# A Nanobody on a Helix-Hairpin-Helix Domain, Residue by Residue

The surface at issue is one face of a small helical domain, made of stretches of two helices and the loops beside them. Greasy side chains are scattered among polar and charged ones, so a binder must bury the first without leaving the second poorly matched. The target is a helix-hairpin-helix DNA-binding motif class 1 domain-containing protein from Oceanospirillales. The binder is a nanobody, a single antibody domain that reaches its target mainly through three loops, CDR1 to CDR3.

Everything here, structures and outcomes alike, was computed by a structure prediction model; no binding was measured.

Target sequence: MKIWNTFVKAALLSIMLSAGSAFSADTPQTAVNINNASIEQLEKMNGIGASKAQAIIEYRLQHGNFAKVDDIVKVKGIGPTFLEKNRAWLSVE
Starting nanobody: QVQLQESGGGLVQAGGSLRLSCAVSGITSNIKYRYWYRQAPGKQRELVAIIFLGGSALYADSAKGRFTISRDNTKNTVYLQMDNLKPEDTAVYYCNADHDSTLYWGQGTQVTVSS

Co-folded model of the target and the binder:
Amino acid sequence: MKIWNTFVKAALLSIMLSAGSAFSADTPQTAVNINNASIEQLEKMNGIGASKAQAIIEYRLQHGNFAKVDDIVKVKGIGPTFLEKNRAWLSVE
Amino acid sequence: QVQLQESGGGLVQAGGSLRLSCAVSGITSNIKYRYWYRQAPGKQRELVAIIFLGGSALYADSAKGRFTISRDNTKNTVYLQMDNLKPEDTAVYYCNADHDSTLYWGQGTQVTVSS
Repeated sequence: MKIWNTFVKAALLSIMLSAGSAFSADTPQTAVNINNASIEQLEKMNGIGASKAQAIIEYRLQHGNFAKVDDIVKVKGIGPTFLEKNRAWLSVE
Repeated sequence: QVQLQESGGGLVQAGGSLRLSCAVSGITSNIKYRYWYRQAPGKQRELVAIIFLGGSALYADSAKGRFTISRDNTKNTVYLQMDNLKPEDTAVYYCNADHDSTLYWGQGTQVTVSS
């Protein structure tokens, strides 16, 4: 299989040794902490480009740290559809 | 090896000023984004300011009008000028640099503002 052969090495390194992580089948081992993430780290997420990454940073500057992941919908350009698709990849801690 | 070194912290009376510096070694290219964070005792680390490669900057509301972030690209150094300091500004201040999608952190410098 074309893509599987290329990426199996990276997946074996980090994911298989994470013990007991519930509901990690479709998430990476490391969720993005939206309170610590840099612009470049945010841009790596699907559906986040430079514009949304900057808007997240501006929200953090104006309002402080996000109290919960759901608050990301308060950021300009980010709505409930994005949250629904990405919740498992986001954290506040 | 990438290393960040903060300096310029210390004890200052309320109303006073400090200038923090953060030099980066181990990076030869321009760094697009430089950041200052702070962490007060018992609190989460929070973003204070960011400066872009071109020199434009954004500030936390708590810092606007009192703090100024600047950079000297020839020295790979970012600065935070802090004026009219208040006791609530007491924290460990961290710089960081975003390079090749890796965020590098300094060890922090203590700022203590006495009333």

Numbering runs sequentially along each chain, not by an antibody scheme. On the target, I39, I57 and L61 supply the hydrophobic patches. Around them lie polar N36, S38, Q41 and Q54, acidic E40 and E58, and basic K44 and R60.

In the starting model, the binder's CDR1 places Y33 against I39 and E40, and Y35 against S38. CDR2 sets I50 on I39, F52 on Q54, and L58 on E58 and L61. In CDR3, D98 hydrogen-bonds to S38 and L103 lies against that same serine. Framework residues Y37, Q44, R45 and L47 add contacts at the edge. This design is the first parent; each substitution below is made on the parent of the moment.

## Step 1: Y35W

Y35, in CDR1, rests on target S38, and its side chain hydrogen-bonds to the backbone of I39. The substitution puts tryptophan there, which is also aromatic but larger.

Predicted affinity decreases, and the parent is kept. The model finds no dependable placement for W35, so its contacts cannot be read. The extra bulk may be hard to fit where tyrosine sat.

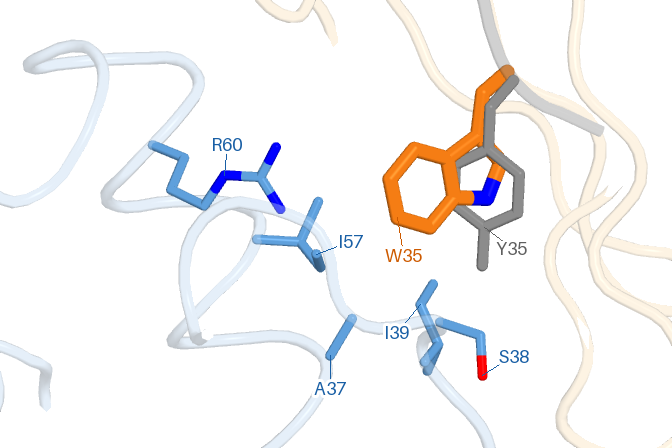
Y35W, with the old side chain in gray, the new one in orange and target residues, including S38 and I39, in blue. Throughout, dashed lines are the polar contacts of just the one model drawn; the text counts only contacts that most of the models share.

## Step 2: L103N

L103 lies in CDR3, with its greasy side chain against the small, polar S38 of the target. Asparagine replaces it, trading a hydrophobic group for a polar amide.

Predicted affinity increases greatly, and this design becomes the parent. N103 now sits against target Q41. Nearby, binder residues Y37 and W105 both settle on N36, while I50 gives up I39; in the new parent it rests on I57. A polar side chain probably suits this polar part of the target better than leucine does.

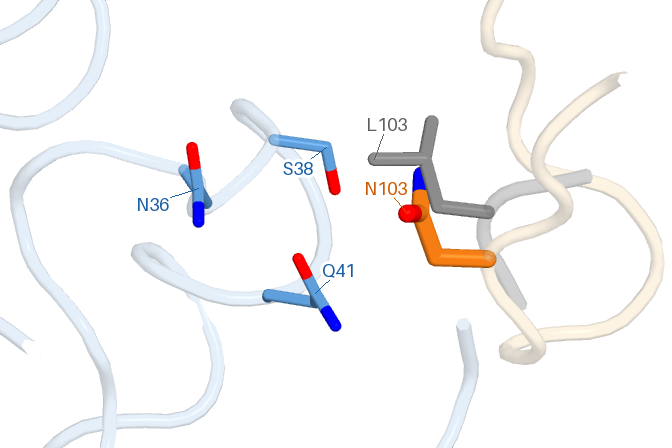
L103N beside target residues N36, S38 and Q41.

## Step 3: Y35S

The substitution returns to Y35, which still rests on S38 and hydrogen-bonds to the backbone of I39. Serine keeps a hydroxyl group but loses the aromatic ring.

A large decrease in predicted affinity follows, and the parent stands. S35 holds no lasting contact with the target. Y33 gains a hydrogen bond to E43 and D98 one to the backbone of I39, but Y37 leaves N36, D98 no longer rests on E40, and N103 leaves Q41. Serine is probably too small to fill the space of the ring.

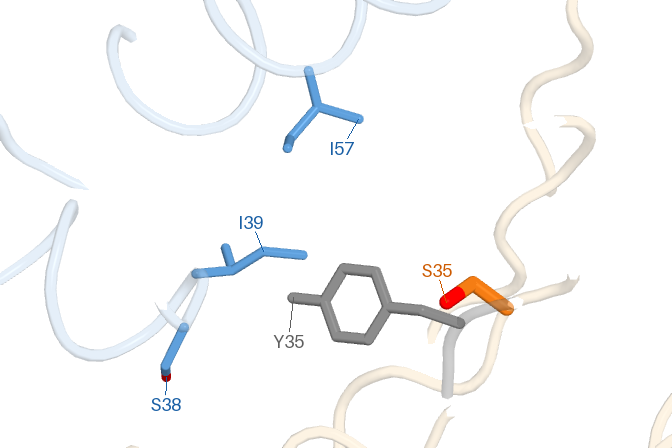
Y35S near target residues S38, I39 and I57.

## Step 4: D98L

D98, in CDR3, hydrogen-bonds to target S38 and lies against E40, although both it and E40 are acidic. Leucine is of similar size but carries neither charge nor hydrogen-bonding groups in its side chain.

The model predicts much weaker binding, so the parent does not change. L98 has no reliable position in the prediction. A likely factor is that leucine's side chain cannot make the hydrogen bond to S38.

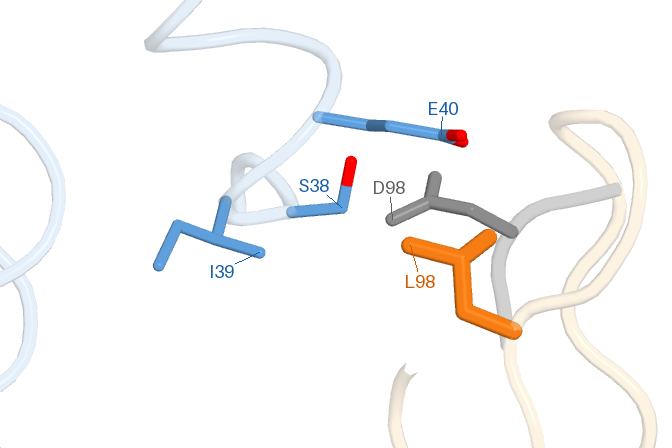
D98L beside target residues S38, I39 and E40.

## Step 5: D98R

The same aspartate, with its bond to S38 and its uneasy closeness to E40, is now replaced by arginine. The charge is reversed and the side chain becomes much longer.

Opposite charges might seem to favor this change, yet predicted affinity decreases sharply. The parent remains. No trustworthy pose emerges for R98, so an attraction to E40 cannot be confirmed. Its length may be a poor match for the space that aspartate occupied.

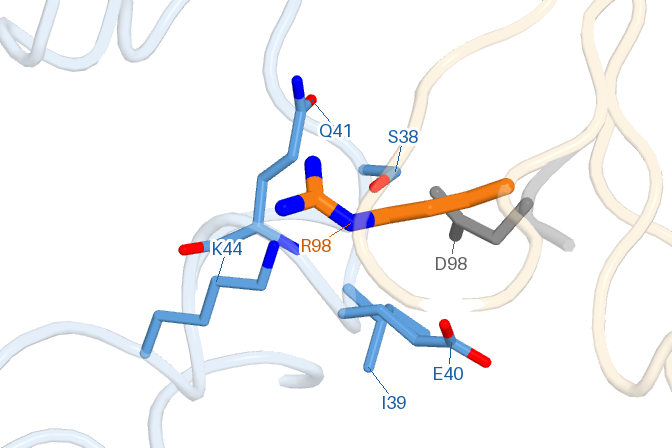
D98R laid onto the parent's pose, near target residues S38, E40 and K44.

## Step 6: I50S

I50, in CDR2, rests on target I57, one hydrophobic side chain against another. Serine is smaller and polar.

Predicted affinity falls a long way, and the design is not carried forward. The model cannot place S50 with confidence. Serine offers little to a hydrophobic neighbor such as I57, which probably accounts for at least part of the loss.

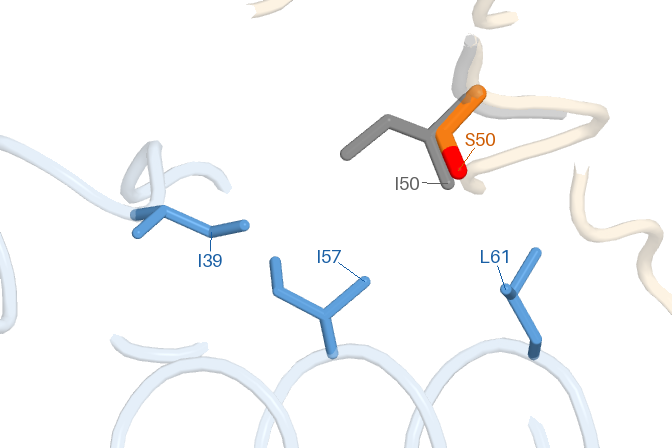
I50S laid onto the parent's pose, with target residues I39, I57 and L61.

## Step 7: D98E

D98 still bonds to S38 and lies near E40. Glutamate keeps the negative charge and the acid group but is longer than aspartate.

Predicted affinity decreases greatly; the parent is unchanged. On paper the new residue looks well connected: E98 keeps the hydrogen bond to S38, adds others to the backbone of I39, E40 and Q41, and remains close to E40. Meanwhile Y37 loses N36 and I50 loses I57. The contact list does not explain so large a drop, though the added length may disturb the fit.

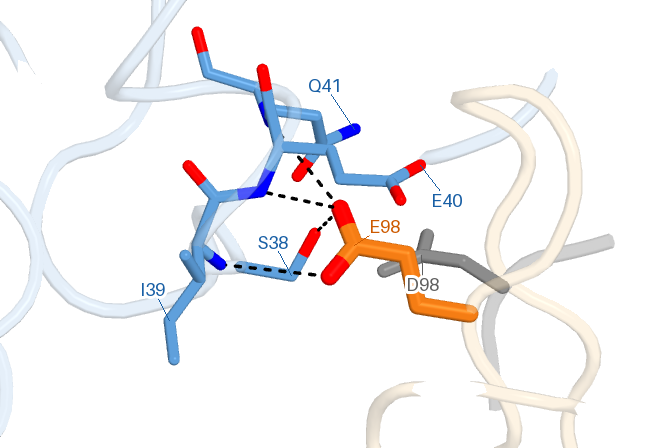
D98E in its new pose, with the old binder overlaid, near target residues S38, I39, E40 and Q41.

## Step 8: F52I

F52, in CDR2, lies against target Q54. Isoleucine replaces the aromatic ring with a smaller, still hydrophobic side chain.

Predicted affinity is essentially unchanged, and the parent is retained. I52 keeps no steady contact with the target, and two neighbors shift as well: I50 leaves I57 and L58 leaves E58. The contact with Q54 therefore seems to contribute little, perhaps because a greasy ring gains only modestly from a polar partner.

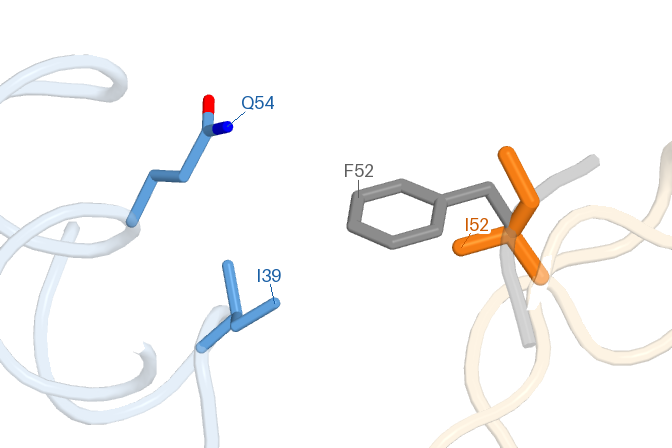
F52I near target residues I39 and Q54.

## Step 9: N30P

N30, in CDR1, makes no steady contact with the target. Proline alters the backbone as well as the side chain, because its ring restricts how the chain can bend.

The result is a steep decrease in predicted affinity, leaving the parent in place. P30 does not touch the target either. Elsewhere the model even gains hydrogen bonds, from D98 to the backbone of E40 and from N103 to Q41 and the backbone of N36. These contacts do not explain the loss; a stiffened CDR1 is one possibility.

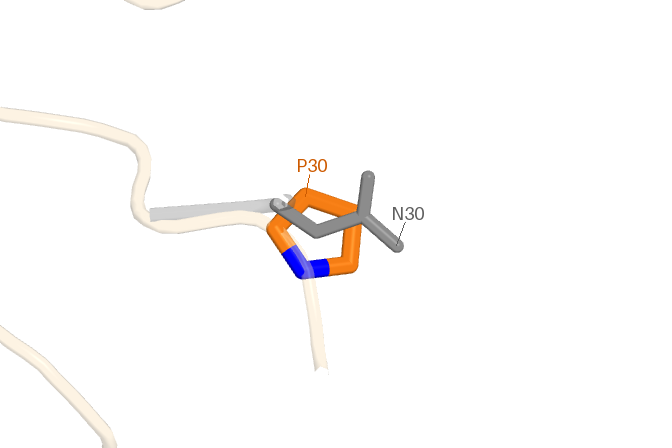
N30P, a CDR1 position with no target residue close enough to be drawn.

## Step 10: D98K

Lysine now takes the place of D98, the partner of S38 and neighbor of E40. Like arginine, it is long and positively charged.

Once more predicted affinity decreases sharply, and the parent holds. K98 is not placed reliably. As with arginine, a charge opposite to that of E40 is not enough to rescue the position, and excess length remains a plausible reason.

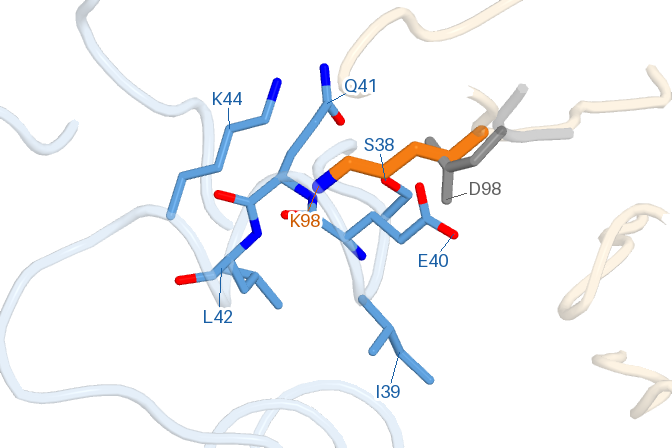
D98K laid onto the parent's pose, near target residues S38, E40 and K44.

## Step 11: I50L

I50 rests on target I57. Leucine has the same number of atoms and a similar greasiness, but it branches at a different point.

Even so, the model predicts a large loss of affinity, and the parent stays. L50 has only marginal contact with I39 and I57, and L58 gives up E58. D98 and N103 gain hydrogen bonds, without offsetting the loss. Since hydrophobic character is preserved, side-chain shape is the likelier culprit.

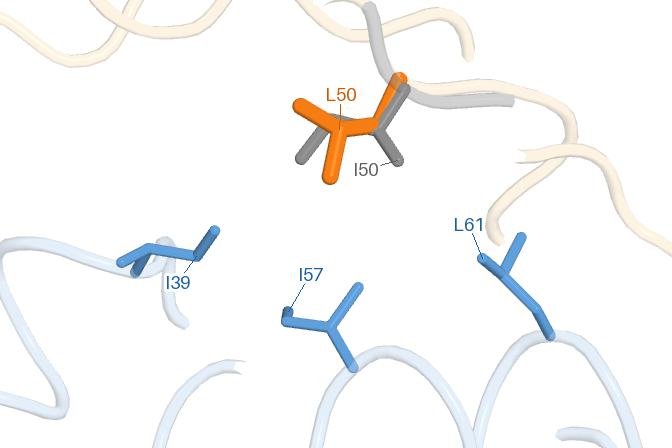
I50L beside target residues I39, I57 and L61.

## Step 12: Y33L

Y33, in CDR1, lies across target I39 and E40. Leucine removes the ring and its hydroxyl, leaving a smaller, purely hydrophobic side chain.

Predicted affinity drops markedly, so the parent is not replaced. The position of L33 is too uncertain to interpret. Leucine could in principle meet I39, so the contacts give no clear reason for the scale of the loss.

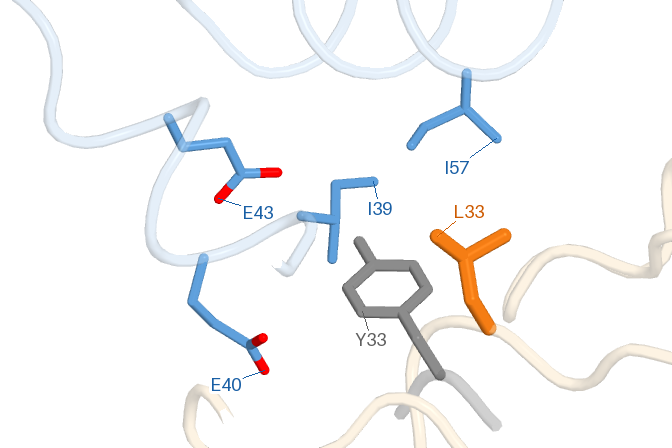
Y33L near target residues I39, E40, E43 and I57.

## Step 13: L58V

L58, at the end of CDR2, covers target L61 and also touches E58. Valine is hydrophobic too, but shorter.

Predicted affinity decreases by a large margin, and the parent survives. V58 receives no dependable placement. The shorter side chain probably fills the space beside L61 less well.

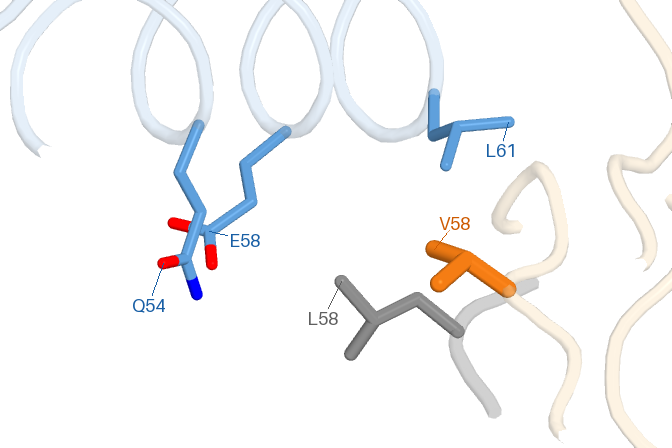
L58V with target residues Q54, E58 and L61.

## Step 14: N103Y

N103, the CDR3 asparagine, rests on target Q41. Tyrosine brings a large aromatic ring while keeping some polarity.

The outcome is a far lower predicted affinity, and the parent keeps asparagine. Y103 nevertheless touches more of the target: it lies against N36, A37, S38 and Q41 and hydrogen-bonds to the backbone of N36 and S38. I50 moves from I57 to I39, and L58 loses E58. More contacts evidently do not mean a better prediction here; tyrosine's bulk may carry a cost that the list does not show.

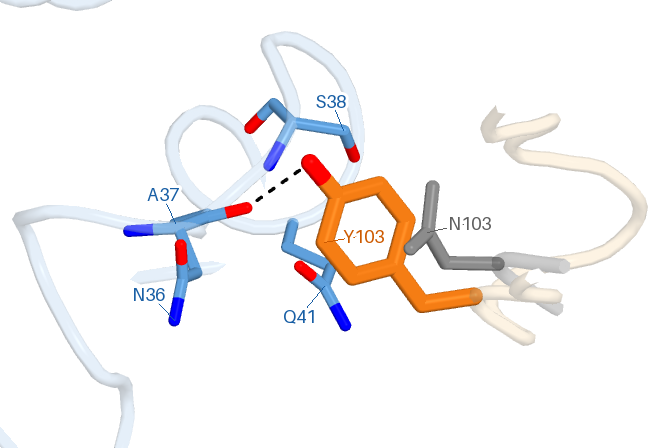
N103Y beside target residues N36, A37, S38 and Q41.

## Step 15: D98T

D98 is replaced by threonine, which is short and can hydrogen-bond but has no charge.

Predicted affinity hardly moves, and the parent is kept. T98 retains both the hydrogen bond to S38 and the contact with E40, now without two like charges facing each other. I50 gains I39, and N103 bonds to the backbone of N36. The negative charge appears dispensable, whereas a short side chain able to bond to S38 seems to suit the site.

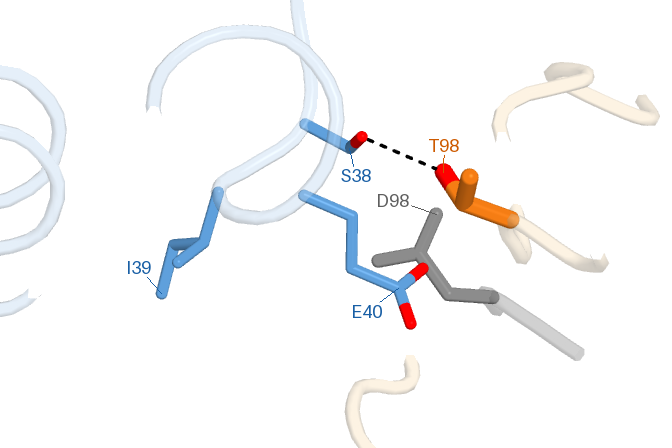
D98T near target residues S38, I39 and E40.

## Step 16: Y33K

Y33, against I39 and E40, gives way to lysine, a long, flexible side chain with a positive charge.

Predicted affinity decreases sharply, and the parent remains. K33 forms a salt bridge with target E58, but the whole binder sits differently, so this is not a simple exchange of one contact for another. A charged group is a poor partner for I39, which may help explain why the original arrangement is lost.

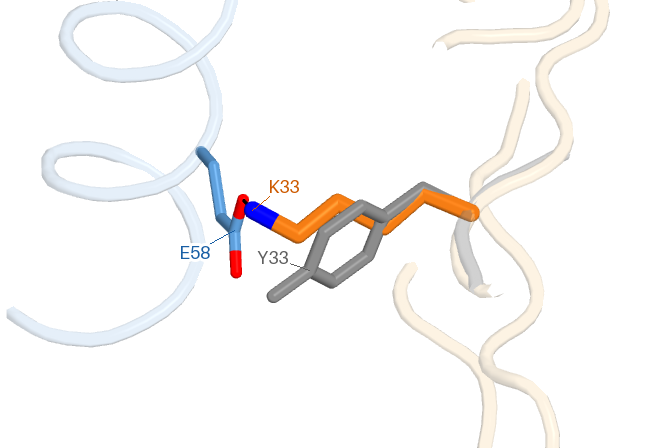
Y33K in its new pose, with the old binder overlaid, near target residue E58.

## Step 17: Y33I

At the same CDR1 position, Y33 is exchanged for isoleucine, a compact hydrophobic side chain that branches close to the backbone.

Predicted affinity increases, and this design becomes the parent. I33 keeps the contact with I39 and drops the one with E40. A60 of the binder now reaches L61, while I50 loses I57 and L58 loses E58. A greasy side chain on I39 makes sense, but leucine has that quality too, so shape probably matters as well.

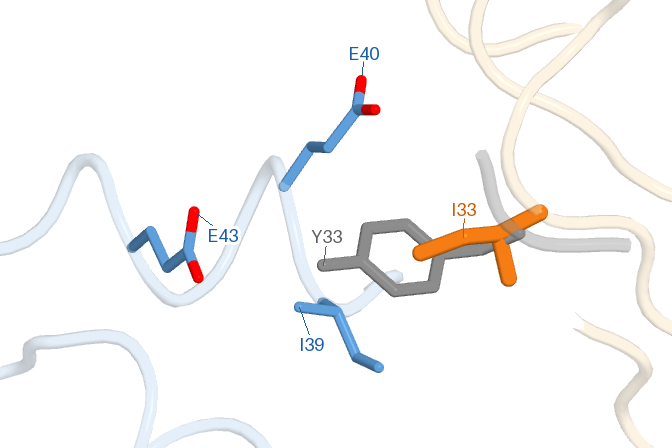
Y33I near target residues I39, E40 and E43.

## The design after the last step

The best design overall is the one from step 17. It carries L103N/Y33I, and its predicted affinity is far higher than that of the starting nanobody.

Final nanobody: QVQLQESGGGLVQAGGSLRLSCAVSGITSNIKIRYWYRQAPGKQRELVAIIFLGGSALYADSAKGRFTISRDNTKNTVYLQMDNLKPEDTAVYYCNADHDSTNYWGQGTQVTVSS

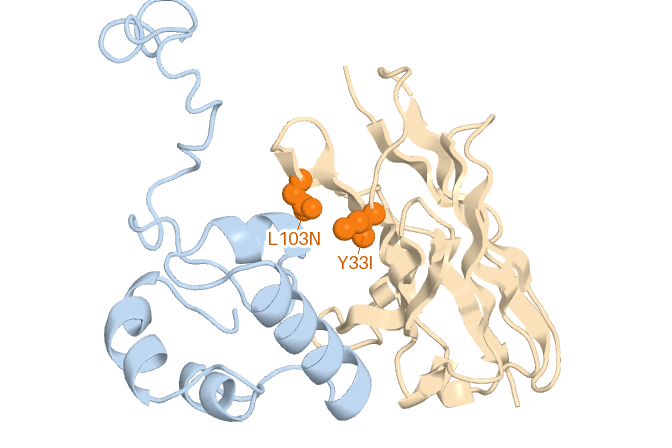
The whole final complex, with the target in pale blue, the binder in pale orange and the L103N and Y33I side chains as orange spheres.

## What this target wants from a binder

The predictions favor a hydrophobic core framed by compact polar contacts. At position 33, isoleucine on target I39 does best; tyrosine is workable, while leucine and lysine fare badly. Position 35 favors tyrosine, which combines a ring over S38 with a hydrogen bond to the backbone of I39; neither tryptophan nor serine replaces it.

In CDR2, leucine at 58 covers L61, and valine falls short. Isoleucine at 50 is favored over serine and leucine, but those comparisons were made with Y33 present, and I50 has no listed contact in the final model. Position 52 is tolerant: phenylalanine and isoleucine score alike.

In CDR3, position 98 needs a short side chain that can hydrogen-bond to S38. Aspartate and threonine both serve; leucine, glutamate, lysine and arginine do not. Position 103, near Q41, favors asparagine over greasy leucine or bulky tyrosine.

What to avoid follows from this: long side chains at 98, bulk at 103, charge at 33 and proline at 30. Nor should contacts simply be counted, since glutamate at 98 and tyrosine at 103 gain them and still fare much worse. All of this remains a prediction until binding is tested.